# Changing a nanobody's loops against a Rhodospirillales monooxygenase family protein

Target sequence: MAIARIWSCRADPKDPDAYPRHFRDKVLPELDTIPGFLGAMLMRRDLDGAIEYTVLTRWVSLDVIRRFTGRDVNAAVVHPDIAVALIDYDQTVTHSEIVEKVWSSR

Starting nanobody (VHH): QVQLVESGGGLVQAGGSLRLSCAASESIFGDRTMGWFRQAPGPEREFVATISLRGSVTYYRNSVKGRFTISRDNAKNTVYLQMNNMKPEDTAVYYCAAVDGLFKTKAEDFDYWGQGTQVTVSS

Backbone model:
Amino acid sequence: MAIARIWSCRADPKDPDAYPRHFRDKVLPELDTIPGFLGAMLMRRDLDGAIEYTVLTRWVSLDVIRRFTGRDVNAAVVHPDIAVALIDYDQTVTHSEIVEKVWSSR
Amino acid sequence: QVQLVESGGGLVQAGGSLRLSCAASESIFGDRTMGWFRQAPGPEREFVATISLRGSVTYYRNSVKGRFTISRDNAKNTVYLQMNNMKPEDTAVYYCAAVDGLFKTKAEDFDYWGQGTQVTVSS
């Protein structure tokens, strides 16, 4: 069963593209080098005074995720440069087994 | 026993340049974050630079930014530190290190370490 890893942050509305640009240019290319990374979704929700970004990544196993996280699989992986640009972010991350995945063309 | 081996240390005059190399076995190097740390007299190893698995993300200690460049050659299992415009405060033993996981910058997070190479900057 594939694993979902879910993490969220709150970005400054004055710089709404900082996190998506960081994810696309810096994080995703590194994820693509890890055998067993299955994909990602970057999602946005507007809050009062903040933009919430949520990243869902899909993986073949927890062991593969450790190539991304290191020893503590539950620790957030946040580059210092983007950390100072965010209002805050999840310090710990949850993982869920994907028991059903459905894509619909119609 | 698998090791990281630094080379390229030595004596250089202030304003000069030096390039450090760190050769790793394939089992340590592959798909790992690589980094450089340094230790002057005192108990702490000071973060210098890190480079991500693919090399697309680098991070530097502020005092070396713009002067030092970390790079990697994955075909040779080697990471480099190009040190330009060197200053006396850069004098230290320089250590190569490796770890699983992205964006690690603390010495306590790194699992594999070299023996170190002395760099001395004279005025």

The target was an antibiotic biosynthesis monooxygenase family protein from Rhodospirillales, or possibly one domain of it. The site comprised a helix around E30, a helical stretch from R66 to T69 leading to R71, and the V77 to P80 segment. The binder's CDR2 gathered around target E30, while CDR1 reached target R67. CDR3 hydrogen-bonded to the target backbone at R67 and F68, paired acidic side chains with target R67 and R71, and laid its own F103 against target V27, V77, V78 and H79.

All structures and binding changes described here were computational predictions, not experimental observations. Residues are numbered sequentially along each chain, without an antibody scheme, and "the parent" means the best design at the time.

## S52D+D111G

S52D+D111G came out far behind the starting design in the prediction. Binder S52 had hydrogen-bonded to target E30, and binder D111 had formed a salt bridge with target R71. The mutant could not be placed reliably. Setting one carboxylate beside another may have hurt, as may removing the salt bridge.

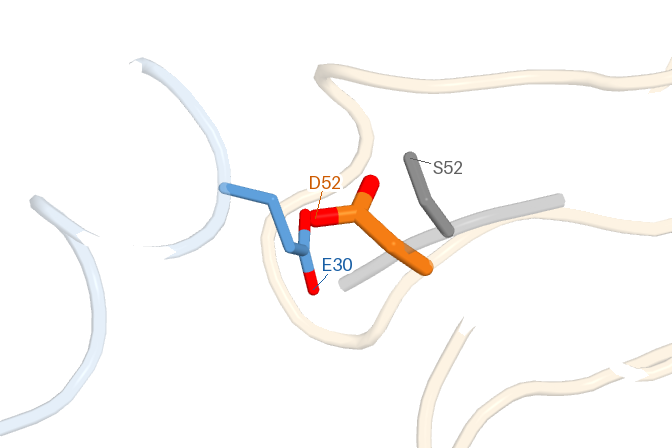
S52D beside target E30, with the old side chain gray, the new one orange and the target blue. The close-ups each come from a single predicted structure, whose polar contacts are dashed; the text follows the consensus of the predictions, so the two can differ.

## G101K+K104R

G101K+K104R was predicted to be very harmful. In the parent, G101 made a main-chain hydrogen bond with the backbone of target R67, and K104 bonded to the backbone of target T69. No dependable complex emerged, perhaps because a lysine could not fit where the two backbones met.

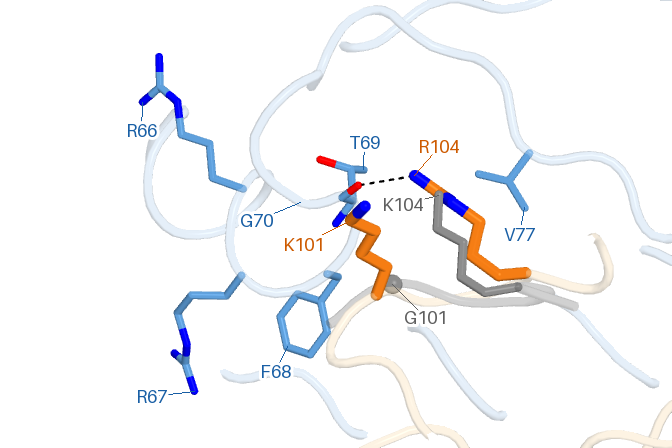
G101K+K104R with target R66 to G70 and V77.

## G101S+D111S

By the score, G101S+D111S was far inferior. The changes affected the same backbone pairing with target R67 and removed the charge facing target R71, leaving the binding mode uncertain. Even serine may have been too large at binder position 101, though the missing salt bridge could also have been responsible.

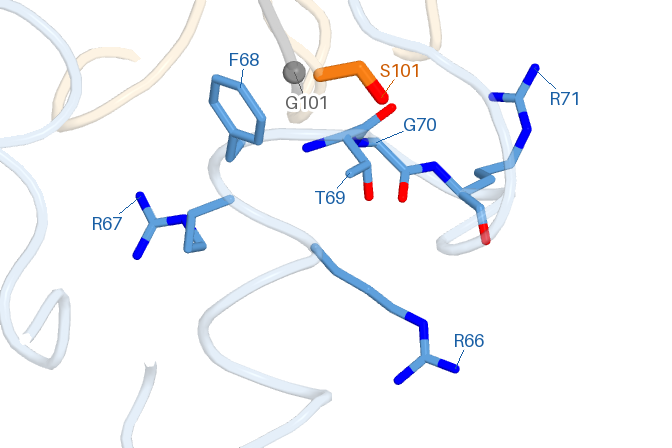
G101S laid onto the parent's pose, with target R66 to R71.

## R54A+S56N

R54A+S56N was predicted to be harmless but no improvement, so the parent stayed. Binder A54 gave up the arginine's packing against target P29, yet still touched target T33 and bonded to target E30 through its backbone. Binder N56 reproduced the serine's hydrogen bonds to E30. Main-chain bonds can survive a change of side chain, which probably explained some of this tolerance.

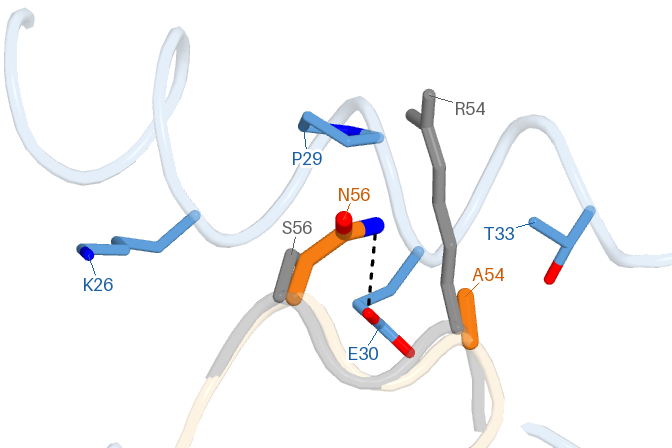
R54A+S56N with target K26, P29, E30 and T33.

## D100G+D111N

The prediction put D100G+D111N far behind. Binder D100 and D111 had formed salt bridges with target R67 and R71, respectively, and without them the nanobody found no convincing position. Charge pairing with these arginines seemed important, although the new glycine might also have loosened CDR3.

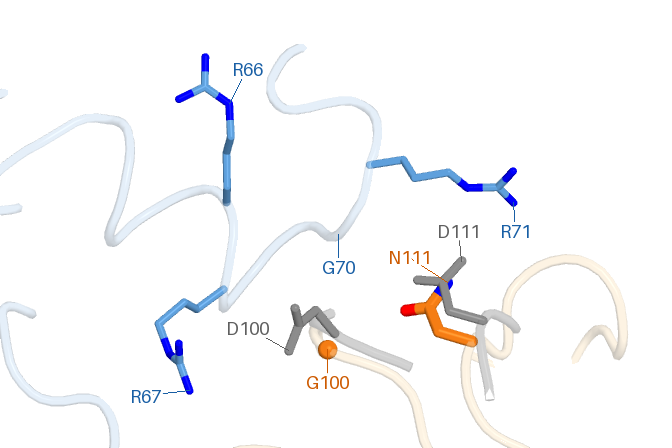
D100G+D111N with target R66, R67, G70 and R71.

## V57D+G101E

V57D+G101E was greatly inferior by the score. Binder V57 had rested against target K26, and binder G101 against the backbone of target R67. Acids might look attractive near those basic residues, but no trustworthy pose resulted. Lost nonpolar packing or a crowded backbone could have outweighed any attraction.

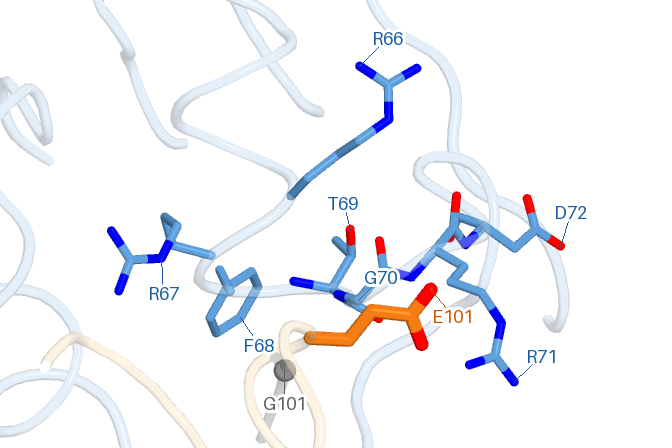
G101E overlaid on the parent's pose, with target R66 to D72.

## S56D+L102F

S56D+L102F came out ahead in the prediction and became the parent. Binder F102 kept the leucine's packing against target E30 and F68 and its backbone bond to F68, while also reaching target L31 and I34. Binder D56 traded the serine's hydrogen bonds for a like charge near target E30, and the backbone of binder T58 gained a bond to target H79. Better filling of the hydrophobic patch plausibly outweighed the repulsion, though neither change was tested alone.

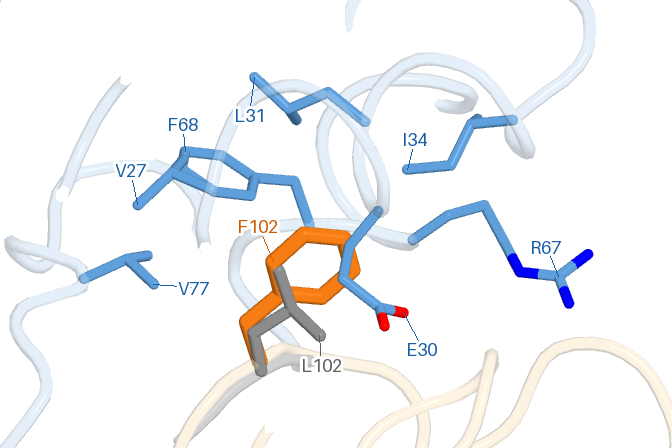
L102F among target V27, E30, L31, I34, R67, F68 and V77.

## L53I+G101D

L53I+G101D was predicted to be strongly harmful relative to the new parent. Both binder positions had worked through their backbones, L53 with target E30 and G101 with target R67. The mutant's placement was unresolved. Branching near the main chain at 53, or adding a side chain at 101, could have disturbed those bonds.

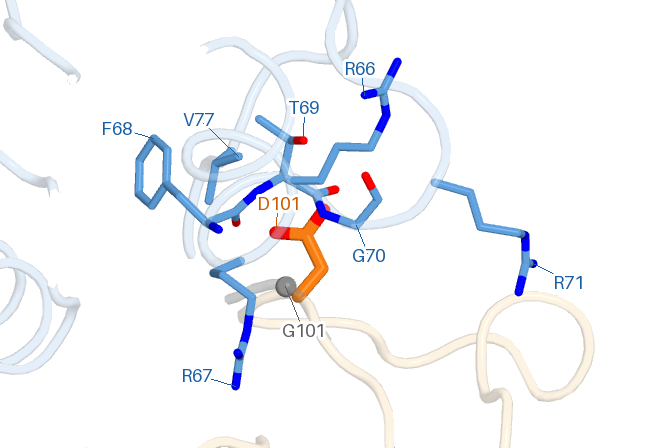
G101D superposed on the parent's pose, with target R66 to R71 and V77.

## G30S+F102L

G30S+F102L was inferior by the score. Back at leucine, binder position 102 no longer reached target L31 and I34. Binder S30 made a backbone bond to target R67, which the glycine had only grazed, but binder D31 lost its salt bridge to that arginine and binder R32 brought a positive charge close to it. Binder L53 picked up target I34. The result fitted a preference for phenylalanine at 102, although the CDR1 rearrangement may have contributed.

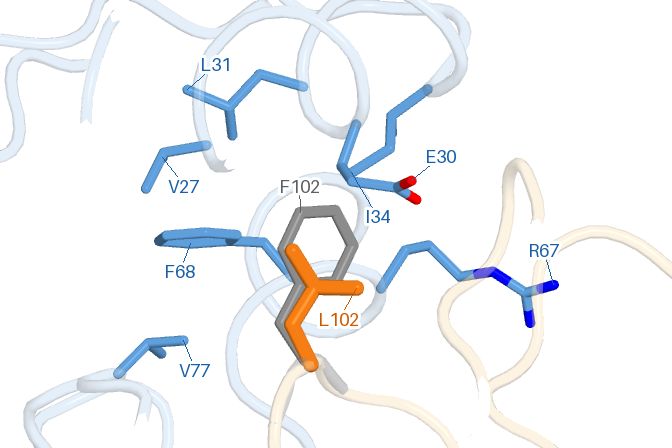
F102L among target V27, E30, L31, I34, R67, F68 and V77.

## R54W+F103N

R54W+F103N fell far behind in the prediction. Binder R54 had lain along target P29, E30 and T33, while binder F103 covered target V27, V77, V78 and H79. No reliable arrangement was found. A small polar amide would be a poor substitute for a ring on that largely nonpolar surface, though the bulky tryptophan could not be excused.

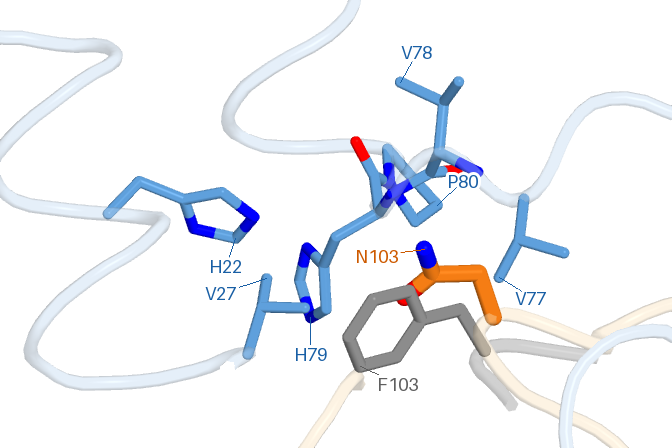
F103N laid onto the parent's pose, with target H22, V27 and V77 to P80.

## D56Y+T105N

D56Y+T105N was predicted to be very harmful. Binder Y56 removed the like charge, packed against target P29 and E30, and made a backbone bond to E30, as did binder G55. Meanwhile binder R54 lost target P29, and binder T58 lost its bond to target H79. Binder position 105 only brushed target P80 before and after. These mixed contacts did not explain so large a drop.

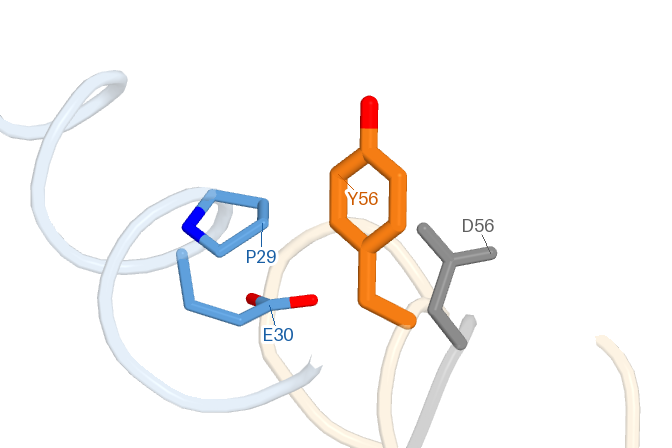
D56Y beside target P29 and E30.

## D31W+E108S

By the score, D31W+E108S was superior, and both changes were carried forward. Binder position 31 exchanged a salt bridge with target R67 for tryptophan packing against target T33. Binder S108 kept the glutamate's backbone bond to target R71, which needed no particular side chain. The indole's broad surface may have supplied the gain, but the two contributions were not separated.

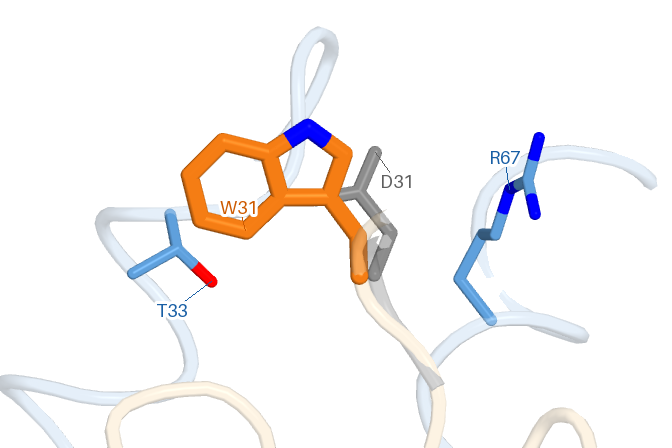
D31W with target T33 and R67.

## W31H+G101R

W31H+G101R came out far behind this parent in the prediction. It shrank the binder ring that touched target T33 and put a long cation where glycine had paired with the backbone of target R67. With no credible pose to inspect, crowding, repulsion and reduced packing all remained possible causes.

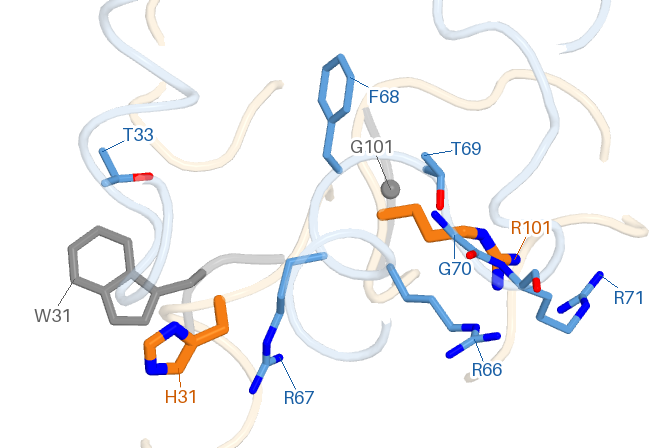
W31H+G101R overlaid on the parent's pose, with target T33 and R66 to R71.

## V57Q+F103S

V57Q+F103S was far inferior by the score. Polar side chains replaced the binder valine on target K26 and the binder ring on target V27 and V77 to H79, and the complex became uncertain. As with asparagine at 103, loss of hydrophobic cover was a reasonable suspect.

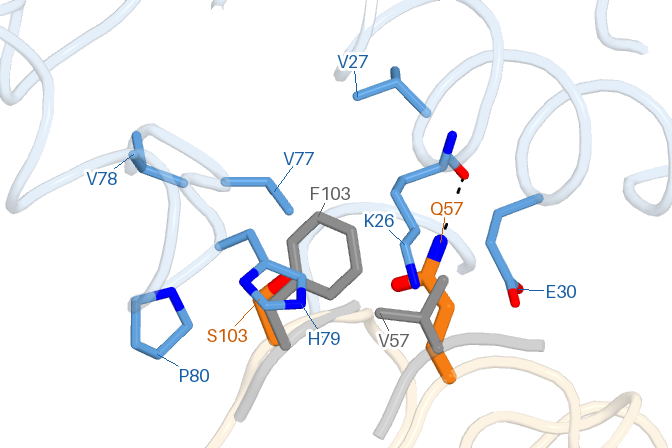
V57Q+F103S with target K26, V27, E30 and V77 to P80.

## V57R+G101T

V57R+G101T was predicted to be severely harmful. The binder's contact with target K26 now fell to a like-charged arginine, and its backbone pairing with target R67 to a branched threonine. The mutant did not dock convincingly. Acidic, neutral and basic replacements for binder V57 had all fared badly, suggesting a need for nonpolar packing, but each had accompanied a change at 101 or 103.

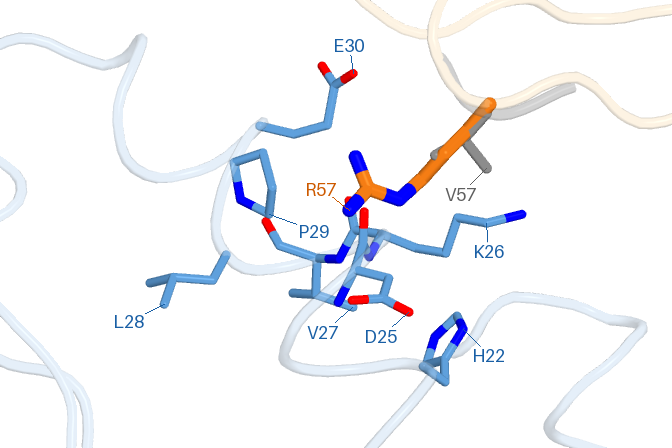
V57R superposed on the parent's pose, with target H22 and D25 to E30.

## D56I+Y59L

D56I+Y59L was predicted to be helpful and became the parent. Binder I56 removed the like charge beside target E30 and packed against target K26, P29 and E30, while its backbone and that of binder G55 bonded to E30. Binder L59 kept the tyrosine's contacts with target H79 and P80 but not D81. Binder R54, T58 and F103 lost interactions with target P29, H79 and V27, respectively.

Tyrosine at 56 had made similar contacts in a mutant that did far worse, so charge relief was unlikely to be the whole story. The more compact isoleucine may have fitted the helix better, or the accompanying changes may have made the difference.

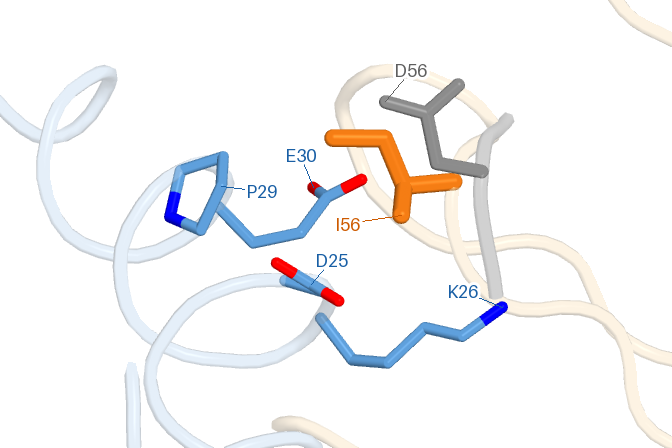
D56I with target D25, K26, P29 and E30.

## V99A+D109E

V99A+D109E came out about level in the prediction and was not kept. Binder position 99 had no persistent contact with the target in either form. Binder D109 had bonded to target R71 through its backbone, whereas E109 scarcely reached it, suggesting that this bond was dispensable.

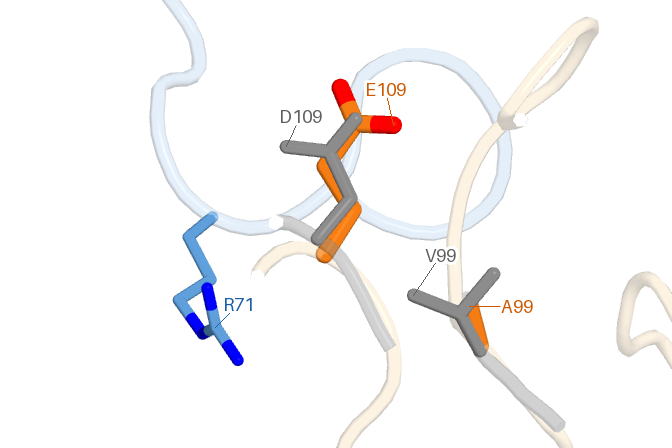
V99A+D109E with target R71.

## F102Y+D109L

The score made F102Y+D109L far inferior. Binder F102 had nestled among target E30, L31, I34 and F68, and binder D109 had bonded to target R71. The mutant had no well-defined pose. Burying a hydroxyl in that patch may have been costly, as may losing an acid at 109, which the glutamate had preserved.

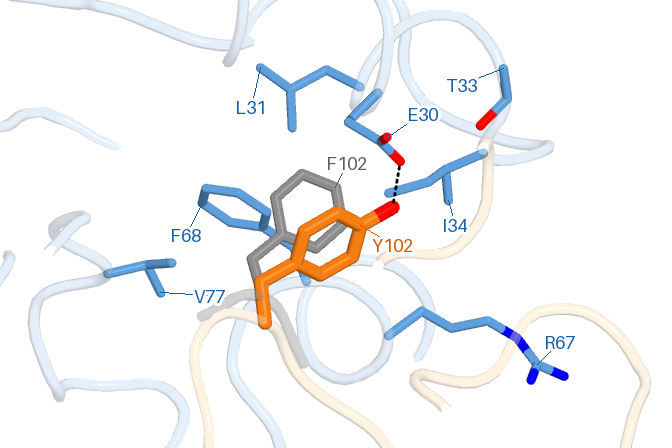
F102Y among target E30, L31, T33, I34, R67, F68 and V77.

## The final design and what the target wanted

The best design came from the D56I+Y59L mutant and differed from the start by D31W+S56I+Y59L+L102F+E108S. It finished far ahead of the starting nanobody in the prediction, with a confidently modelled interface.

Final sequence: QVQLVESGGGLVQAGGSLRLSCAASESIFGWRTMGWFRQAPGPEREFVATISLRGIVTLYRNSVKGRFTISRDNAKNTVYLQMNNMKPEDTAVYYCAAVDGFFKTKASDFDYWGQGTQVTVSS

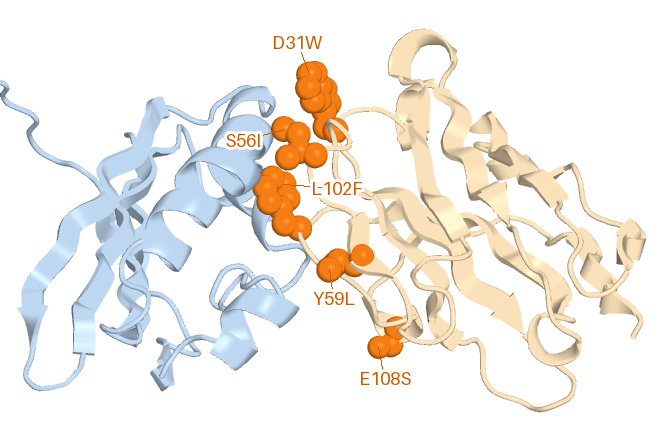
The whole final complex, with the target pale blue, the binder pale orange and side chains that differ from the start as orange spheres.

The predictions favored hydrogen bonds from the binder's backbone, surrounded by hydrophobic packing. In CDR3, that meant glycine at 101 against the backbone of target R67, phenylalanine at 102 against target L31, I34 and F68, and phenylalanine at 103 over target V77 to H79. Binder D100 and D111 supplied acids for target R67 and R71.

In CDR2, the favored design held target E30 with S52 and the backbone of residues 53 to 56. Aliphatic side chains at binder 56, 57 and 59 covered target K26, P29, H79 and P80, while W31 in CDR1 covered target T33 and P35. Binder positions 54, 99 and 108 accepted smaller residues.

The predictions argued against any side chain at binder 101, polar replacements at 57, 102 or 103, an acid at 52, tyrosine at 56, and removing the acids at 100 and 111. Because every mutant carried two changes, each of these single-position preferences remained an inference.